The target is riboflavin kinase from Devosia riboflavina: MGIRLSGCVIHGDKRGRKLGFPTANLSIAPGVELPPDGVYSCIVWLPGQTTHHGATASVGNNPTFDDVKERRVEIYIHDFDGTLYGHELNICLLTRLRDMRRFSGLDDLTGQTERDVAQSRAMLAHHALTGLLP

The starting binder is an antibody Fv, numbered sequentially along each chain: VH: QVQLVQSGAEVKKPGASVKVSCKASGYTFTDYYMNWMRQAPGQGLEWMGWINPDSGGTTYADKFQGRVTFTLDTSISTAYMELSRLRSDDTAVYYCAREGDYEGYFDYWGQGTLVTVSS VL: DVVMTQSPLSLPVTLGQPASISCRSSQSLLHRSGKTYLHWYLQKPGQSPQLLIYLGSNRASGVPDRFSGSGSGTDFTLKISRVEAEDVGVYYCMQALRWPYTFGQGTKLEIK

Predicted structure:
Amino acid sequence: MGIRLSGCVIHGDKRGRKLGFPTANLSIAPGVELPPDGVYSCIVWLPGQTTHHGATASVGNNPTFDDVKERRVEIYIHDFDGTLYGHELNICLLTRLRDMRRFSGLDDLTGQTERDVAQSRAMLAHHALTGLLP
Amino acid sequence: QVQLVQSGAEVKKPGASVKVSCKASGYTFTDYYMNWMRQAPGQGLEWMGWINPDSGGTTYADKFQGRVTFTLDTSISTAYMELSRLRSDDTAVYYCAREGDYEGYFDYWGQGTLVTVSS
Amino acid sequence: DVVMTQSPLSLPVTLGQPASISCRSSQSLLHRSGKTYLHWYLQKPGQSPQLLIYLGSNRASGVPDRFSGSGSGTDFTLKISRVEAEDVGVYYCMQALRWPYTFGQGTKLEIK
């Protein structure tokens, strides 16, 4: 069904929130093998919930931070605008949408993010995901 | 009251490195990007890049990529800029500045640090 | 890189008279959110720059209302309705829509 990961939200992306895409940065336990770098359609279970939300995730180095070598999992949960700092999320990465890339500015970043989210929503609409548990 | 206090003036020879500190007070250090600019004598302002104090992530202007490093010590709310392989055209006043609301404007600036590179 | 071009580069003004500084960008600074990523700073003699106007037209905290910013797209103007002695210095526009952030060359305002 996909790649299962879990992690604690170490930072809500405050820039992303200002741009309309509030994201959560996940701390993944050392030794957990991450999937290939890229942007993924995914589902996520919020703390204490057994129903899932659609999401869009990026895995790998964030192109906005050129010298950051630590691989990260950053998640935008569709239709959710809450605070999850300090909470653990369970996610399932489904379809890899594209490679990571650098951006030339805010327009480029927001335009690509909108396309990624639209593509993720479309992919999730075609999956039989009812009843999945964290 | 927000303050950014920078380290004192430096005189360096070509080929050396310099590390400028910027101590922040009066706000939550990890909530705002820290940016670095420089201004050569009699010249305009030039953006060097930023560091996110929450994650440690950096972005450098291409001109400085490979020569500049931004670091932090969050326990003392201090940002650092190190510039290596100095040359005479690196002589400038170096500024730290806090970025407001992630909108790319700099609402508070340090007092500046003059770095002179002379043979 | 986005090129920011200011005019004039030198602006002598009589006390109490208006002043106007132009800033032109090589690309539009309008973001799809409707925000305009153009900011203005004043660097008084011997001081660090200080923020005057952000996002095209918003006055920063403590900035007198004789300062106003306007413009859209690629053409921007900073106006001072009545110049005071404390307004002397170099004015910079800066764009923050694209990376790297870039500044105009500066406009030196002097009292004649």
């Amino acid at each position: 069904m996909g790649i299962r990961l879990s992690g604690c939200v170490i930072h809500g992306d405050k820039r992303g929130r200002k741009l309309g895409f509030p994201t959560a940065n996940l701390s993944i336990a050392p030794g957990v093998e991450l999937p290939p770098d890229g942007v993924y359609s995914c589902i996520v279970w919020l703390p204490g919930q057994t129903t899932h939300h659609g999401a869009t995730a990026s895995v790998g180095n964030n192109p906005t931070f050129d010298d950051v070598k630590e691989r990260r999992v950053e998640i935008y949960i569709h239709d959710f605008d809450g605070t999850l700092y300090g909470h653990e999320l369970n996610i399932c990465l489904l379809t890899r949408l594209r490679d990571m890339r650098r951006f030339s500015g805010l327009d480029d970043l927001t335009g690509q993010t909108e396309r990624d989210v639209a593509q993720s929503r479309a992919m999730l609409a075609h999956h039989a995901l009812t009843g999945l548990l964290p | 009251q927000v303050q950014l206090v920078q380290s004192g003036a430096e005189v360096k020879k070509p080929g050396a490195s310099v590390k400028v500190s910027c101590k922040a007070s009066g706000y939550t250090f990890t909530d705002y990007y820290m940016n670095w600019m420089r201004q050569a004598p009699g010249q305009g302002l030039e953006w060097m890049g930023w560091i996110n104090p929450d994650s440690g992530g950096t972005t450098y202007a291409d001109k400085f990529q490979g020569r500049v490093t931004f670091t932090l010590d969050t326990s003392i709310s201090t940002a650092y800029m190190e510039l290596s392989r100095l040359r005479s055209d690196d002589t400038a006043v170096y500024y730290c500045a806090r970025e407001g609301d992630y909108e790319g404007y700099f609402d508070y600036w340090g007092q500046g640090t003059l770095v002179t590179v002379s043979s | 890189d986005v090129v920011m071009t200011q005019s004039p580069l030198s602006l002598p003004v009589t006390l109490g008279q208006p002043a106007s500084i132009s800033c032109r960008s090589s690309q539009s600074l309008l973001h799809r959110s409707g925000k305009t990523y153009l900011h203005w700073y004043l660097q008084k003699p011997g001081q660090s720059p200080q923020l005057l106007i952000y996002l095209g037209s918003n006055r920063a905290s403590g900035v007198p209302d004789r300062f106003s910013g306007s413009g859209s797209g690629t053409d921007f103007t900073l106006k001072i309705s009545r110049v005071e002695a404390e307004d002397v210095g170099v004015y910079y526009c800066m764009q923050a829509l694209r990376w790297p952030y870039t500044f105009g060359q500066g406009t030196k305002l002097e009292i004649k």

The site spans two helical stretches of the target and nearby loops and strands. The heavy chain meets target His11, Lys14, Arg15 and Arg72, while the light chain covers target Phe103 to Asp107, Thr110 and Glu114. All structures and outcomes here are computed predictions, plausible but untested by experiment. Each design is compared with its parent, the best design so far.

We begin with light S33Y, A96H and R98Q: predicted binding worsens slightly. Light Tyr33 reaches target Thr110 and Glu114, and light His96 presses against target Leu106, which alanine only grazed. Light Gln98 gives up arginine's hydrogen bond to target Ser104. Added contact does not guarantee improvement, and the parent stays.

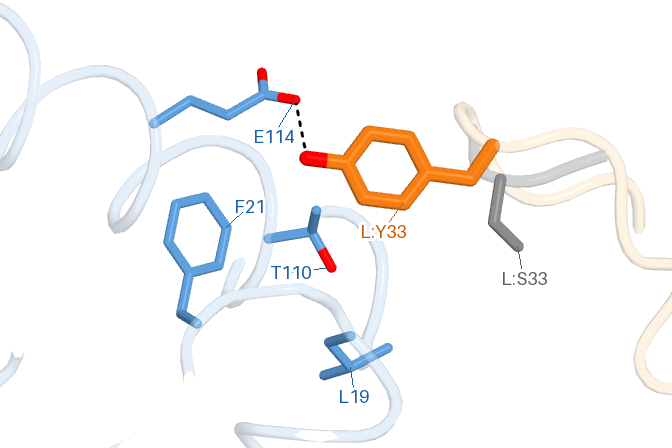
Light S33Y, with the old side chain gray, the new one orange, and target Leu19, Phe21, Thr110 and Glu114 blue. The close-ups each come from a single predicted structure, whose polar contacts are dashed; the text goes by what most predictions agree on, which may be fewer bonds.

Modelled binding by the heavy D54Y and T58H design resembles the parent's. Heavy Tyr54 lies against target His11 and Gly12 and hydrogen-bonds to the His11 backbone, but aspartate already bonded to that residue. Heavy His58 loses threonine's faint contact with target Thr64 to Asp66. Neither mutation is kept.

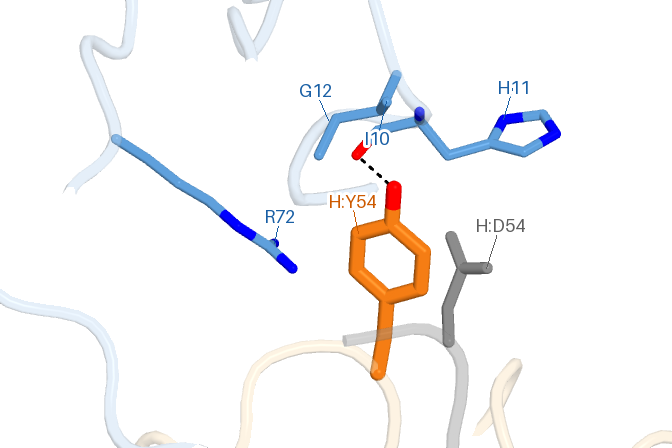
Heavy D54Y beside target Ile10, His11, Gly12 and Arg72.

Light S33Y with R98Q gives a stronger predicted binder, which becomes the parent. Where serine made no lasting contact, light Tyr33 rests on target Thr110 and Glu114 and hydrogen-bonds to the latter, plausibly outweighing the bond lost at light 98. Only light A96H separates this design from the first, so that histidine is a liability, perhaps too bulky or polar beside target Leu106.

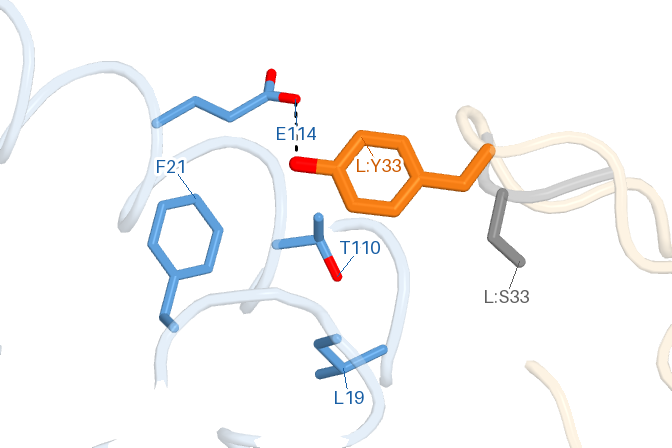
Light S33Y near target Leu19, Phe21, Thr110 and Glu114.

Next come heavy E99D and G100Y: computed binding worsens. Neither acid at heavy 99 holds the target steadily in this comparison, and heavy Tyr100 only brushes target Lys14. The light chain gains some packing, so the contacts do not explain the loss. Shortening the acid or replacing a flexible glycine may disturb CDR-H3.

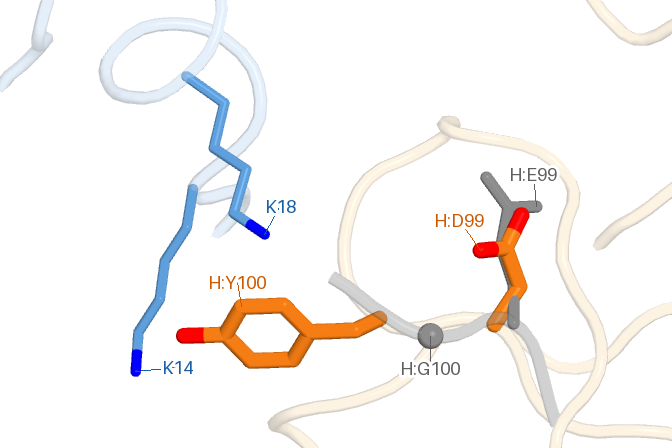
Heavy G100Y and E99D near target Lys14 and Lys18, with the old binder overlaid on the new pose.

Predicted binding by the light K35E design trails the parent's. Light Lys35 sits near target Lys18, so reversing its charge looks attractive. Yet the glutamate finds no stable partner, and new contacts elsewhere with target Arg15 and Leu19 do not compensate. The lysine may help organize the binder's own loops.

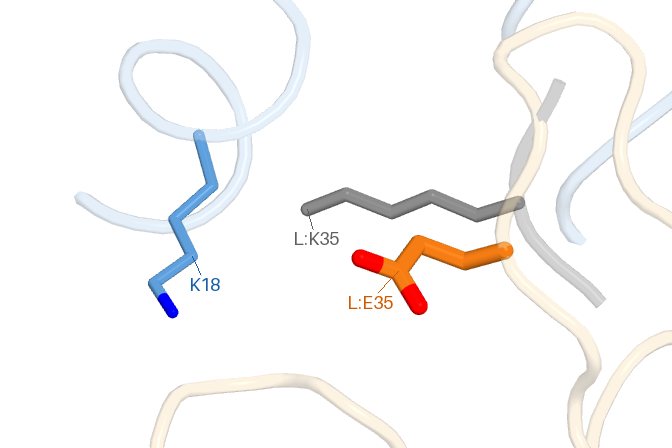
Light K35E and target Lys18.

Heavy G104A with light Y33S makes a far weaker binder in the model. Light Ser33 loses tyrosine's hold on target Thr110 and Glu114, light Arg32 loses its packing and backbone bond with target Asp107, and heavy Glu103 loses its salt bridge to target Lys18. Heavy 104 contacts nothing steadily either way. This fits an important tyrosine, although the alanine may share the blame.

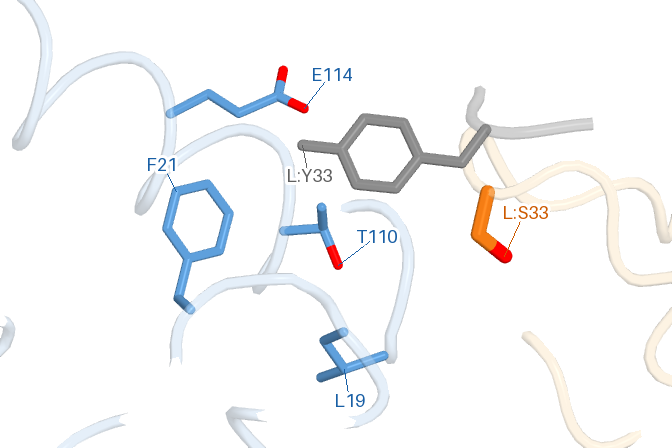
Light Y33S with target Leu19, Phe21, Thr110 and Glu114.

Consider heavy S55E and G56S: predicted binding improves slightly, and both are carried forward. Heavy Ser55 only skimmed the target, whereas the longer glutamate hydrogen-bonds to target Asn25. It also approaches target Asp13, whose like charge may limit the gain. Heavy 56 has no steady partner before or after.

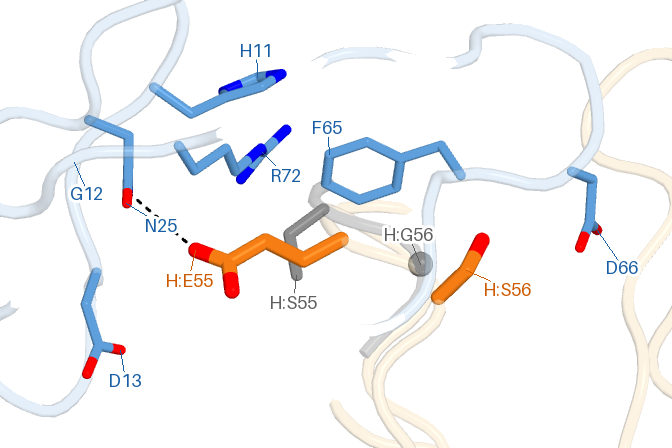
Heavy S55E and G56S, with target residues including His11, Asp13, Asn25 and Arg72.

The heavy P53A and S56G design is expected to bind about as well as the parent, which stays. Heavy 53 makes no lasting contact as either residue, and the restored heavy Gly56 just grazes target Phe65. Both CDR-H2 positions seem to tolerate these small changes.

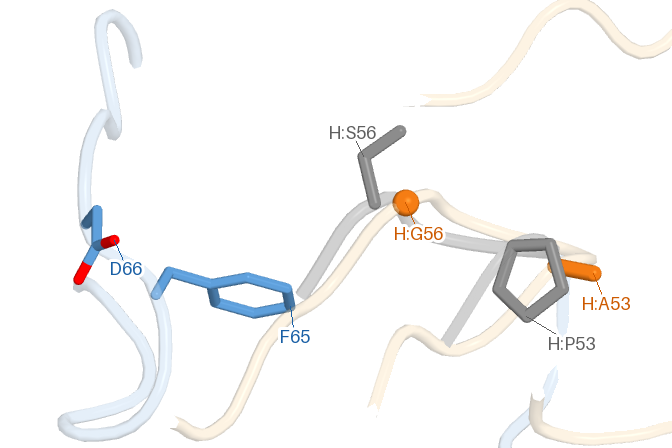
Heavy S56G and P53A near target Phe65 and Asp66.

Heavy T30D and T59Y with light Q98Y yield a predicted binder comparable to the parent, and are not adopted. Unlike threonine, heavy Tyr59 packs against and hydrogen-bonds to target Arg102, while the other two positions remain marginal. Heavy Asp54 trades its bond to target His11 for bonds to Arg72, and heavy Glu103 releases target Lys18. Gains and losses may cancel.

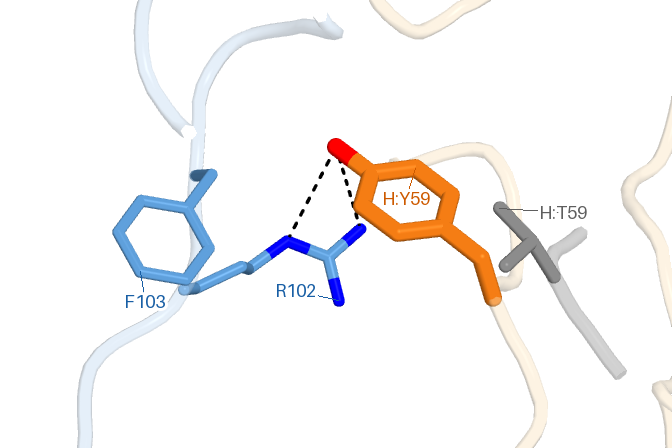
Heavy T59Y beside target Arg102 and Phe103.

Now take heavy T30D and light Q98Y: modelled binding improves, and this design becomes the parent. Heavy Asp30 loses threonine's slight touch on target Lys14, and light Tyr98, like glutamine, only skims target Ser104 and Gly105. These contacts explain little, though neighbouring light Trp99 now packs against target Leu106, which may help. Comparison with the previous design shows that heavy T59Y erases the gain.

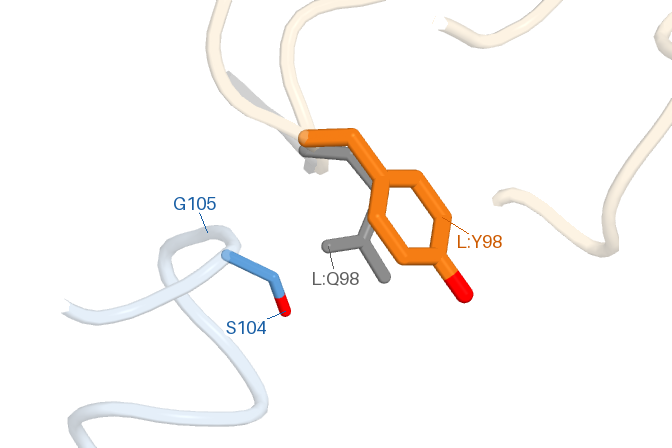
Light Q98Y beside target Ser104 and Gly105.

With heavy D30T, S56G and T59Y, computed binding falls slightly short of the parent's. Heavy 30 and 56 have no steady contacts before or after. Heavy Tyr59 again lies against target Arg102 without evident benefit, so accommodating its ring may cost more than the contact returns.

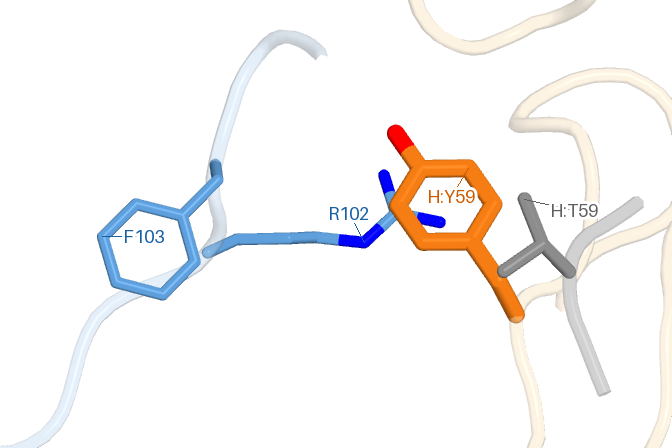
Heavy T59Y with target Arg102 and Phe103.

Heavy D30T, S56G and Q65E give a binder predicted to match the parent, which is retained. None of these positions, including heavy 65 in the framework, engages the target in either form. This hints that light Tyr98 and heavy Glu55 supplied the earlier paired gains, although neither is tested alone.

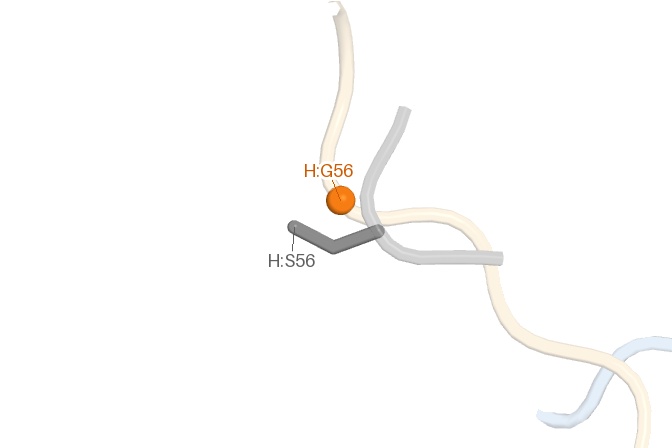
Heavy S56G, with no target residue near enough to draw.

Turn to heavy D30T and S56G with light G34D: predicted binding worsens greatly. The heavy mutations, which here bring only glancing contacts with target Lys14 and Lys69, were just tolerated, so suspicion falls on light Asp34. Like the glycine, it has no steady target contact, but light Trp99 loses its packing against target Ser104. CDR-L1 may need a backbone shape that glycine adopts more readily.

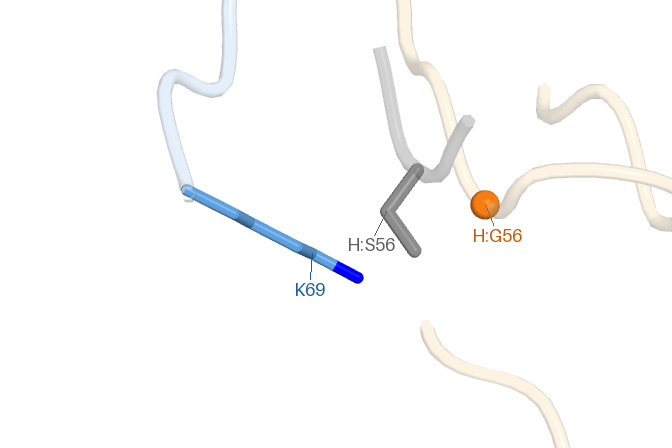
Heavy S56G and target Lys69.

Expected binding by the heavy D30T and light K35Y design lags behind the parent's. Heavy Thr30 brushes target His11 and Lys14. Light Tyr35 removes the like charge near target Lys18 but gains no contact, and light Trp99 again loses packing against target Ser104. As with glutamate, replacing this lysine seems to cost more than any repulsion it relieves.

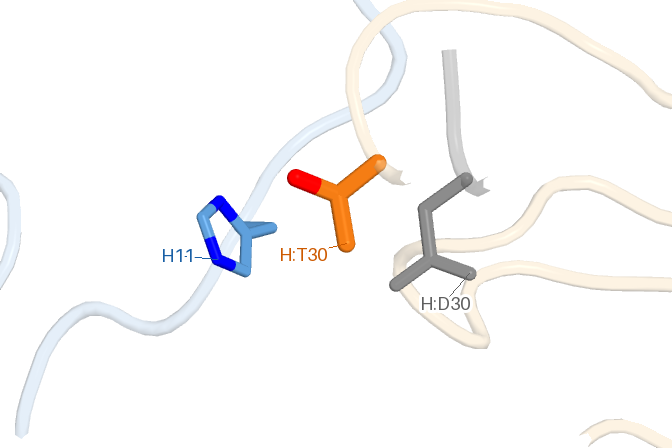
Heavy D30T and target His11.

The best design is therefore the tenth, predicted to bind far better than the start, from which it differs by heavy T30D, S55E and G56S and light S33Y and R98Y: VH: QVQLVQSGAEVKKPGASVKVSCKASGYTFDDYYMNWMRQAPGQGLEWMGWINPDESGTTYADKFQGRVTFTLDTSISTAYMELSRLRSDDTAVYYCAREGDYEGYFDYWGQGTLVTVSS VL: DVVMTQSPLSLPVTLGQPASISCRSSQSLLHRYGKTYLHWYLQKPGQSPQLLIYLGSNRASGVPDRFSGSGSGTDFTLKISRVEAEDVGVYYCMQALYWPYTFGQGTKLEIK

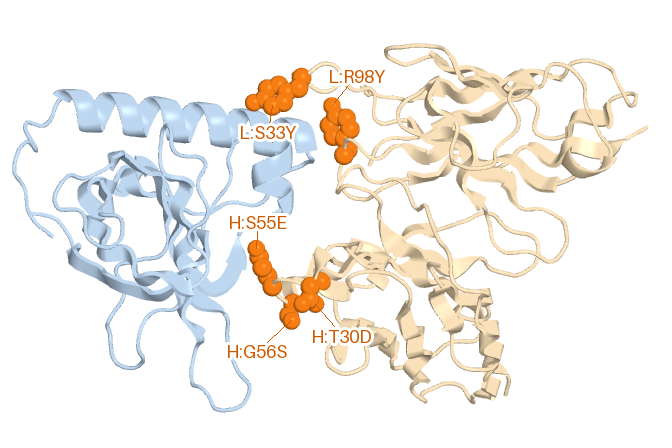
The final complex, with the target pale blue, the binder pale orange and side chains that differ from the start as orange spheres.

The predictions favor a light chain that grips the target helix running through Leu106, Asp107, Thr110 and Glu114. It uses rings that both pack and hydrogen-bond at light His31 and Tyr33, and a positive light Arg32 to pair with the two acids. Light Tyr37 and Trp99 supply aromatic surface against target Leu106, while light Leu97 and Trp99 bond backbone to backbone with target Leu106 and Ser104, respectively.

On the heavy chain, they favor acids facing the target's bases: Asp31 with Lys14, Glu55 with Arg72 in the final pose, and Glu103 with Lys18. Heavy Tyr102 lays a ring against target Lys14 and Arg15, and heavy Asp54 rests on target His11.

They also favor keeping light Gly34, Lys35, Ala96 and probably Tyr98, avoiding tyrosine at heavy 59, and treating heavy Glu99, Gly100 and Gly104 with caution. Against this target, residues with little direct contact can still matter, possibly by holding the contacting loops in shape.